Student: The target is a monooxygenase from Pseudomonadota, possibly just one domain of it: MATVLVRYHLSNIPPRSDVMEIMMLSAQNKFKGLPHLHSKQFCYDEKTGDGLSVYLWDSRANAEAFFTKEFIDNFTEKFGAVPSLEYYDTLLTVDNRVGDIVVEE

The starting binder is a nanobody, numbered sequentially rather than by an antibody scheme: QVQLQESGGGLVQPGGSLRLSCAASGRTDSIYGMSWFRQAPGKEREFVAVASWSTTSAFYADSVQGRFTVSRDDAKNTVYLQMNSLKPEDTAVYYCAILYNERNGRWERYWGQGTQVTVSS

Co-folded model of the target and the binder:
Amino acid sequence: MATVLVRYHLSNIPPRSDVMEIMMLSAQNKFKGLPHLHSKQFCYDEKTGDGLSVYLWDSRANAEAFFTKEFIDNFTEKFGAVPSLEYYDTLLTVDNRVGDIVVEE
Amino acid sequence: QVQLQESGGGLVQPGGSLRLSCAASGRTDSIYGMSWFRQAPGKEREFVAVASWSTTSAFYADSVQGRFTVSRDDAKNTVYLQMNSLKPEDTAVYYCAILYNERNGRWERYWGQGTQVTVSS
Repeated sequence: MATVLVRYHLSNIPPRSDVMEIMMLSAQNKFKGLPHLHSKQFCYDEKTGDGLSVYLWDSRANAEAFFTKEFIDNFTEKFGAVPSLEYYDTLLTVDNRVGDIVVEE
Repeated sequence: QVQLQESGGGLVQPGGSLRLSCAASGRTDSIYGMSWFRQAPGKEREFVAVASWSTTSAFYADSVQGRFTVSRDDAKNTVYLQMNSLKPEDTAVYYCAILYNERNGRWERYWGQGTQVTVSS
């Protein structure tokens, strides 16, 4: 399991409702049912224009296969700056919606 | 610049149907999505639906899911809102809106003028 943090900034700081529409369409078009992706959290601070996406992937290799140069270039064009990407091994998960502690492999 | 022209509002009985239209003109090459919002008297404007400009994806508010459908005519740069099984609670001014990606990290919203929908016996 791998966690990826993607940080970005929207330069004209659009209101939360506008960003929600971007996120809803992105979720429907790209992420719902995406193989190897366990979850994605879409976060935005409308006071600063800062965005954060938190991905949980089944492996680092599959995460790296998703974050291609083409993906990063398209993202950069859309948001005006290169996003920051950080990769972490996910060792342990607590998910109280299913009521369990998961040791990740 | 982008300009929006909406039409199709009117008076309809409960259980009836209406189809709203919203045509976009001008710089349409950077439109990301086209949305419908509504505002009932004395209430805040609320989201109804959004259609992706480049794909067939759409997202709906829970209150209209299964009754309203968005569709698009690419040749006319027009989005439609088909409203079925209308209820008195659907009475509102309906606004077309677009979300425009100006590139370089800028995102702008543009609104139409609104069209009245009245659902009454």

What does the site look like?

Tutor: The target's helices present acidic Asp18 and Glu21, nonpolar Val19, Ile22, Met24, Leu25 and Phe79, and polar Gln28, Asn29, Glu77 and Lys78. Its loops add Leu10, Ser11, Asn12, Pro14 and Gly80. All structures and outcomes here are predicted, and none is measured. Each round is compared with the reference, the best design so far.

Student: What do S35A and R109K do to the starting design?

Tutor: They are predicted to destabilize the complex. The binder's Ser35, in CDR1, hydrogen-bonds to target Glu21, while Arg109, in CDR3, forms salt bridges with target Asp18 and Glu21. The variant has no reliable pose. Alanine lacks the hydroxyl, and lysine may not span two carboxylates as arginine does.

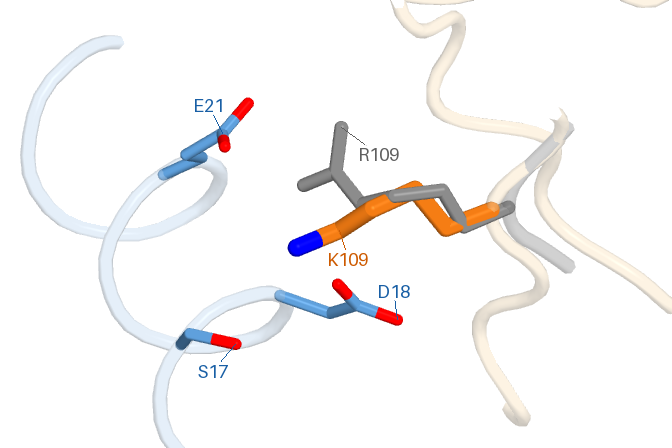
R109K near target Asp18 and Glu21, overlaid on the reference pose, with the old side chain gray, the new one orange and target residues blue. Here and below, any dashes link polar atoms that lie close in one sampled model; the discussion ignores those that don't recur across predictions.

Student: And G105I with R109K?

Tutor: The predicted effect is negative, again with an uncertain pose. Gly105, in CDR3, makes a backbone-to-backbone hydrogen bond with target Ser11. Branched isoleucine could strain that loop, though R109K is common to both rounds.

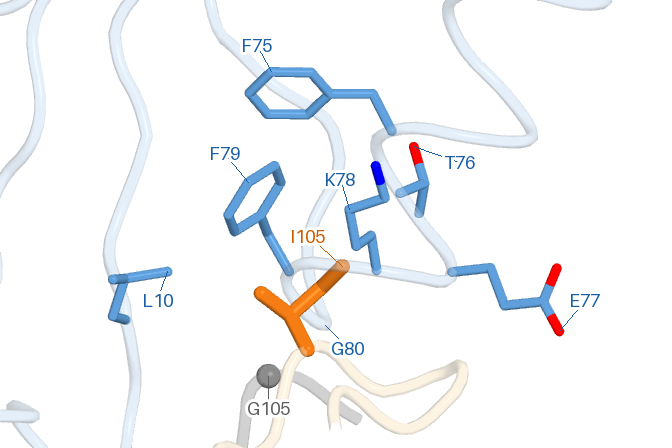
G105I overlaid on the reference pose, near target Leu10, Phe79 and Gly80.

Student: What about A58T and F59A in CDR2?

Tutor: This pair is superior by the score and becomes the reference. Ala58 only grazes target Gln28, whereas Thr58 makes a backbone hydrogen bond to target Asn29. Phe59 rests on target Met24; Ala59 also reaches Leu25 and Gln28. Binder Tyr60 gains a backbone bond to Gln28, while Ser57 and Gly105 lose hydrogen bonds. Removing the ring may let the strand lie closer to the helix.

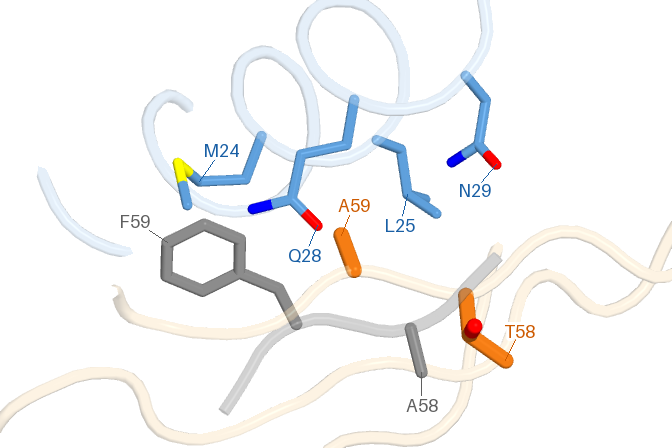
F59A and A58T with target Met24, Leu25, Gln28 and Asn29.

Student: How do Y32M and T58H fare?

Tutor: They are predicted to stabilize the complex, and both carry forward. In CDR1, Tyr32 contacts target Ile22, Leu25 and Lys78, hydrogen-bonding to the last; flexible, nonpolar Met32 lies against target Phe79 instead. His58 gives up the bond to target Asn29, but binder Ser57 bonds to that residue's backbone. These trades don't clearly explain the gain.

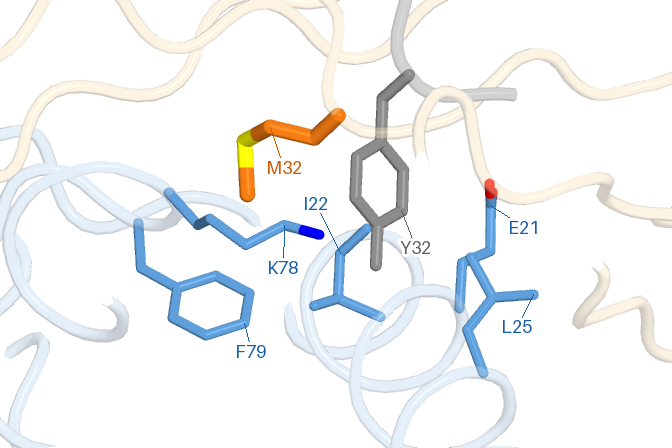
Y32M with target Ile22, Leu25, Lys78 and Phe79.

Student: What happens with N101L and W107F in CDR3?

Tutor: The predicted effect is strongly negative. Asn101 hydrogen-bonds to the backbone of target Glu77 and Lys78; Leu101 instead contacts Ile22, Lys78 and Phe79, with a backbone bond to Lys78. Phe107 keeps some of tryptophan's packing but loses target Leu10, Phe79 and the hydrogen bonds to Asn12 and Phe79, and the binder shifts. A smaller ring without an NH may anchor it less well.

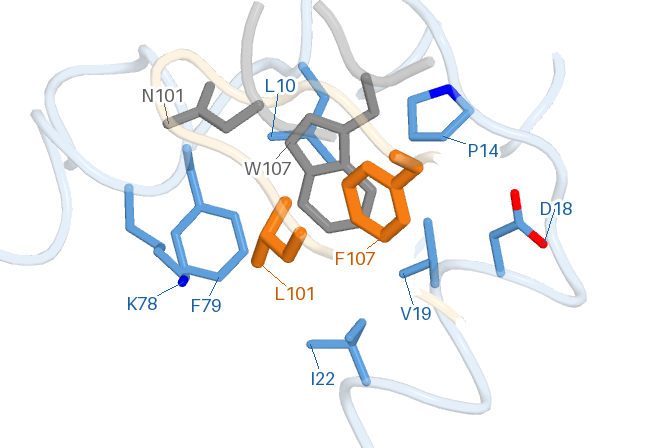
W107F and N101L with target Leu10, Pro14, Ile22 and Phe79.

Student: And S54T with R106Q?

Tutor: That variant is far inferior by the score. Ser54, in CDR2, hydrogen-bonds to target Lys78, while Thr54 finds no lasting partner. Arg106, in CDR3, lies against target Asn12, which the shorter glutamine only brushes. Either loss could matter.

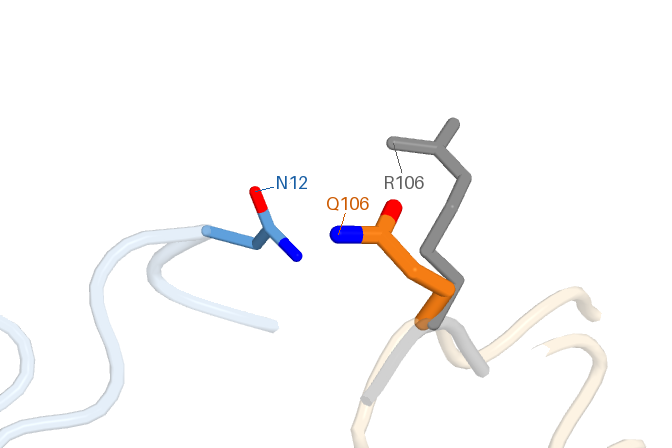
R106Q with target Asn12, the old binder overlaid on the new pose.

Student: What of S35H and A51S?

Tutor: They are predicted to destabilize the complex greatly, and no dependable pose emerges. Ala51, in CDR2, hardly meets target Leu25, whereas Ser35 bonds to target Glu21. I suspect histidine is too bulky for that role, though the edits aren't separated.

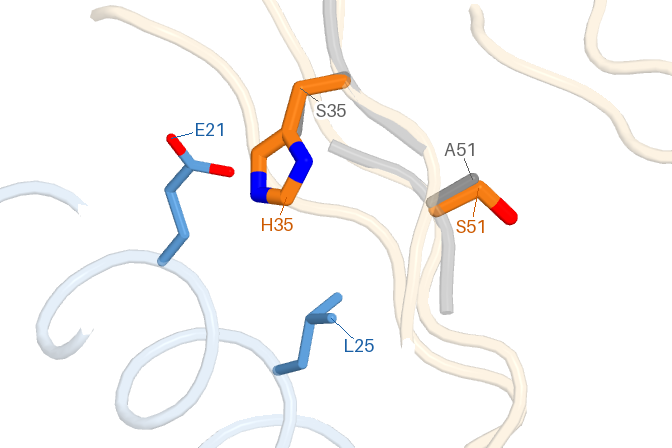
S35H and A51S overlaid on the reference pose, with target Glu21 and Leu25.

Student: How about S57Y with R109N?

Tutor: The predicted effect is very negative, and the binder cannot be placed confidently. Ser57 nestles against target Leu25 and Asn29, hydrogen-bonding to the latter, where tyrosine may not fit. Neutral Asn109 cannot replace arginine's salt bridges.

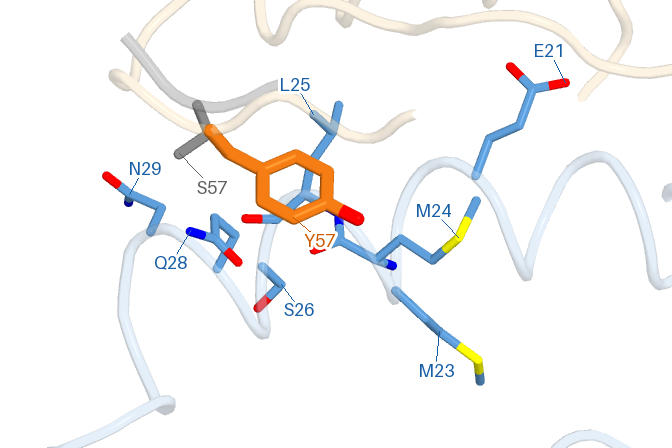
S57Y overlaid on the reference pose, near target Leu25, Gln28 and Asn29.

Student: And S57L with G105N?

Tutor: By the score this is far inferior, and its pose is unresolved. Leucine has no hydroxyl to offer target Asn29. Asparagine might also disturb the backbone bonds Gly105 makes here with target Ser11 and Gly80.

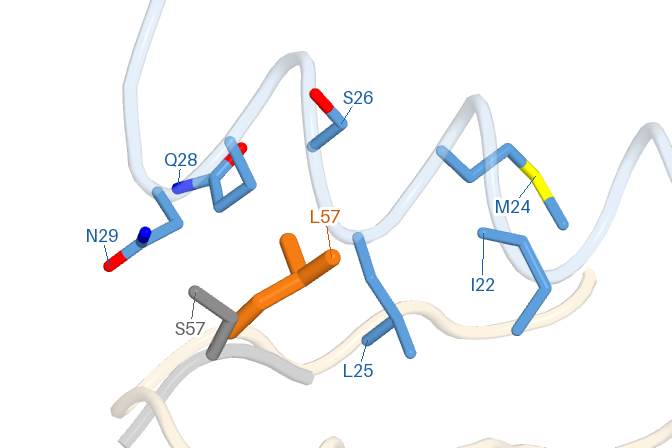
S57L overlaid on the reference pose, near target Leu25 and Asn29.

Student: What do T55N and R106I do?

Tutor: They are predicted to destabilize the complex substantially. Thr55, in CDR2, leans on target Asn29, and Arg106 on target Asn12; both replacements make only glancing contact. Binder Met32 also leaves target Phe79. Looser packing at both ends of the site may be the cost.

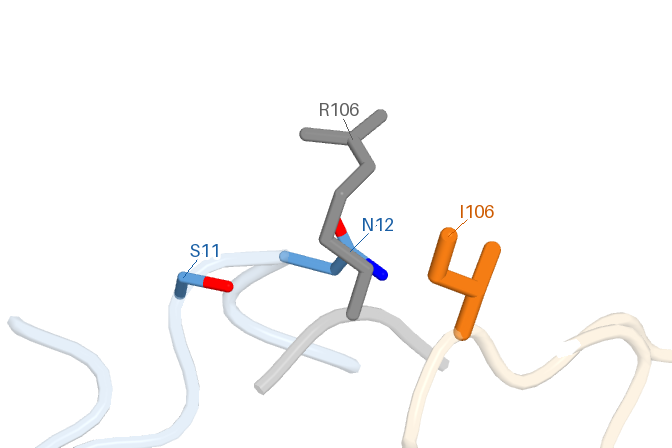
R106I with target Ser11 and Asn12.

Student: What about R103N and G105Y in CDR3?

Tutor: The predicted effect is strongly negative. Arg103 skims target Gly80, and Asn103 has no consistent contact. Tyr105 keeps a bond to target Ser11 but trades glycine's bond with Gly80 for packing, and binder Asn104 loses its bond to Ser11. A large residue can evidently be accommodated, but glycine may suit this loop's backbone better.

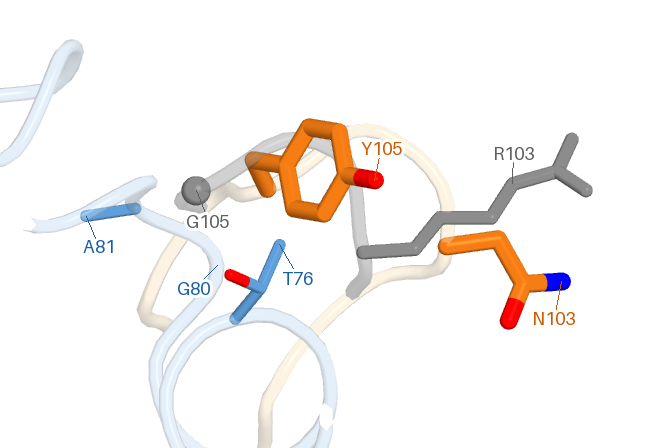
G105Y and R103N with target Thr76, Gly80 and Ala81, the old binder overlaid on the new pose.

Student: And G33S with N101L?

Tutor: The pair is predicted to stabilize the complex and becomes the reference. Gly33, in CDR1, has no regular partner, while Ser33 adds a hydrogen bond to target Glu21. Leu101 exchanges asparagine's hydrogen bonds for packing against target Phe79 and Gly80, as binder Met32 leaves Phe79. Either edit could be responsible, but N101L's presence here points to W107F as the likelier problem in round five.

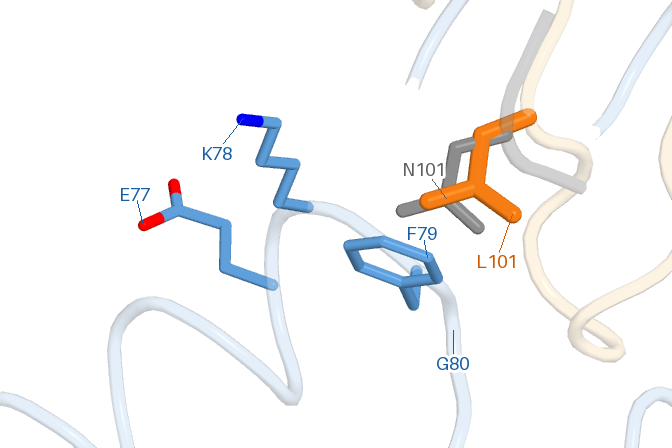
N101L with target Glu77, Lys78, Phe79 and Gly80.

Student: How do V50Y and A59T in CDR2 compare?

Tutor: They are much inferior by the score. Val50 contacts target Glu21 and Leu25, but Tyr50 keeps only Glu21. Thr59 loses alanine's contacts with target Met24, Leu25 and Gln28, and the binder moves. Extra bulk may push this face off the helix.

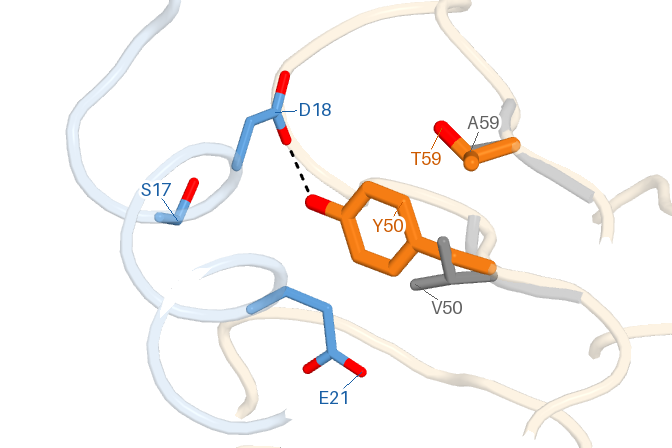
V50Y and A59T with target Ser17, Asp18 and Glu21, the old binder overlaid on the new pose.

Student: What about L101Q with R106D?

Tutor: The predicted effect is negative. Gln101 swaps packing on target Phe79 and Gly80 for hydrogen bonds to the Glu77 and Lys78 backbone. Asp106 stays against target Asn12 and adds a bond to Ser11. The new bonds may not repay the lost nonpolar contact, or an acid may be unwelcome near this acidic site.

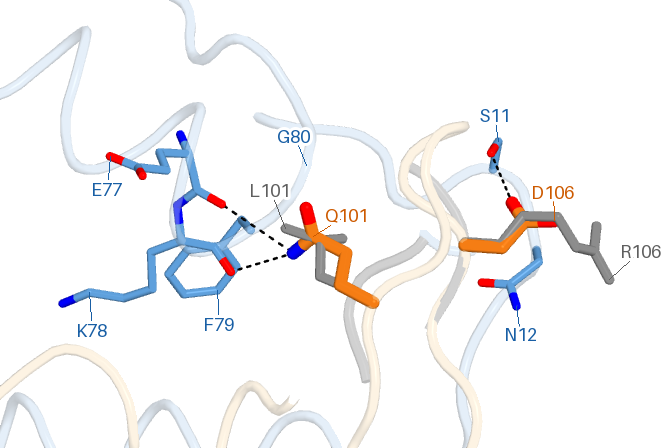
L101Q and R106D with target Ser11, Asn12, Glu77, Lys78 and Phe79.

Student: And R106K with R109Y?

Tutor: They are predicted to destabilize the complex severely, leaving no trustworthy pose. Lysine keeps the charge beside target Asn12, but tyrosine removes the one paired with target Asp18 and Glu21, probably the greater loss.

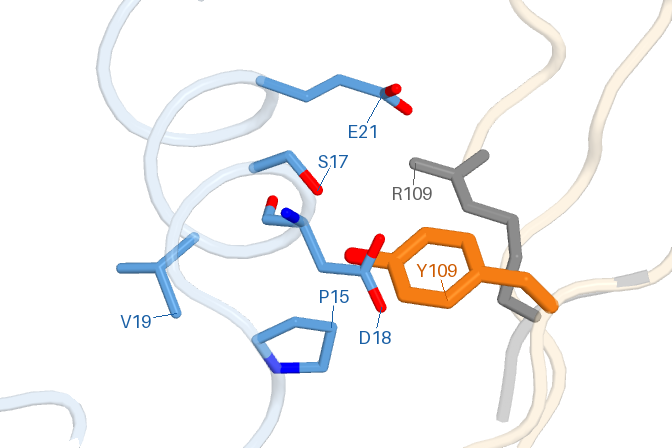
R109Y overlaid on the reference pose, near target Asp18 and Glu21.

Student: What do S33T and W107N do?

Tutor: The variant is far inferior by the score. Thr33 preserves the bond to target Glu21. Trp107 covers target Leu10, Pro14, Asp18, Val19, Ile22 and Phe79, whereas Asn107 merely brushes Asn12, and binder Leu99 and Leu101 lose packing too. Removing the ring probably undoes this hydrophobic cluster.

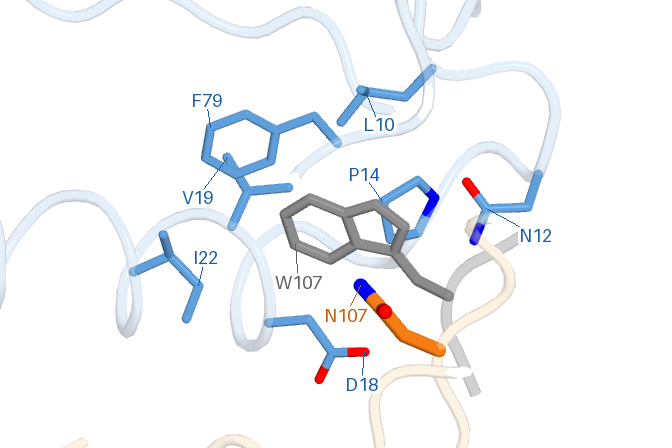
W107N with target Leu10, Asn12, Pro14, Val19, Ile22 and Phe79.

Student: And S35P with R109M?

Tutor: The predicted effect is strongly negative, with no credible pose. Proline cannot donate Ser35's hydrogen bond to target Glu21, and methionine is long like arginine but uncharged, so it cannot form the salt bridges.

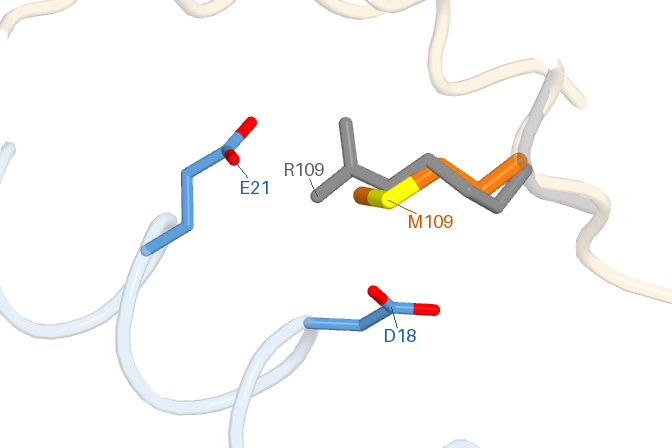
R109M overlaid on the reference pose, with target Asp18 and Glu21.

Student: Which design is best overall?

Tutor: The one from round twelve, carrying Y32M, G33S, A58H, F59A and N101L. It is far superior to the start by the score, with a confidently predicted interface: QVQLQESGGGLVQPGGSLRLSCAASGRTDSIMSMSWFRQAPGKEREFVAVASWSTTSHAYADSVQGRFTVSRDDAKNTVYLQMNSLKPEDTAVYYCAILYLERNGRWERYWGQGTQVTVSS

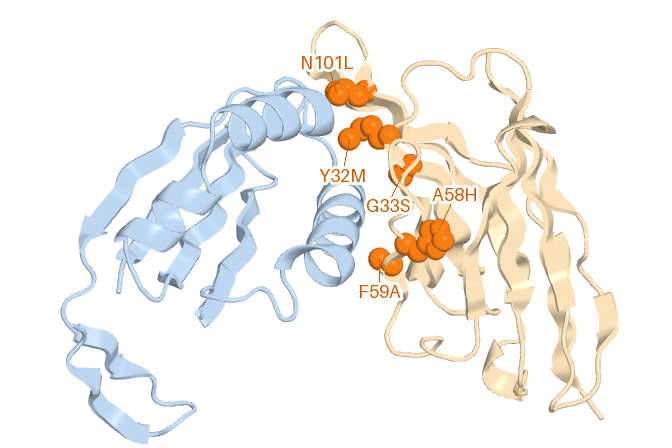
The final complex, target pale blue and binder pale orange, with side chains that differ from the start as orange spheres.

Student: So what does this target want from a binder?

Tutor: The predictions favor meeting its Asp18 and Glu21 with binder Arg109, supported by small hydroxyl donors to Glu21 at 33 and 35. They favor Trp107 across the target's nonpolar patch from Leu10 and Pro14 to Ile22 and Phe79, flanked by Met32, Leu99 and Leu101. Along the target's Met24 to Asn29, they favor compact Val50, Ser57 and Ala59, letting the backbone of His58 and Tyr60 form hydrogen bonds. In CDR3 they also favor keeping Gly105, and Arg106 against target Asn12.

They disfavor replacing Arg109 or Ser35, which always accompanies an uncertain pose, as well as shrinking Trp107 or adding bulk at 50, 57 and 59. Because every edit comes in a pair, these preferences for single positions remain inferences.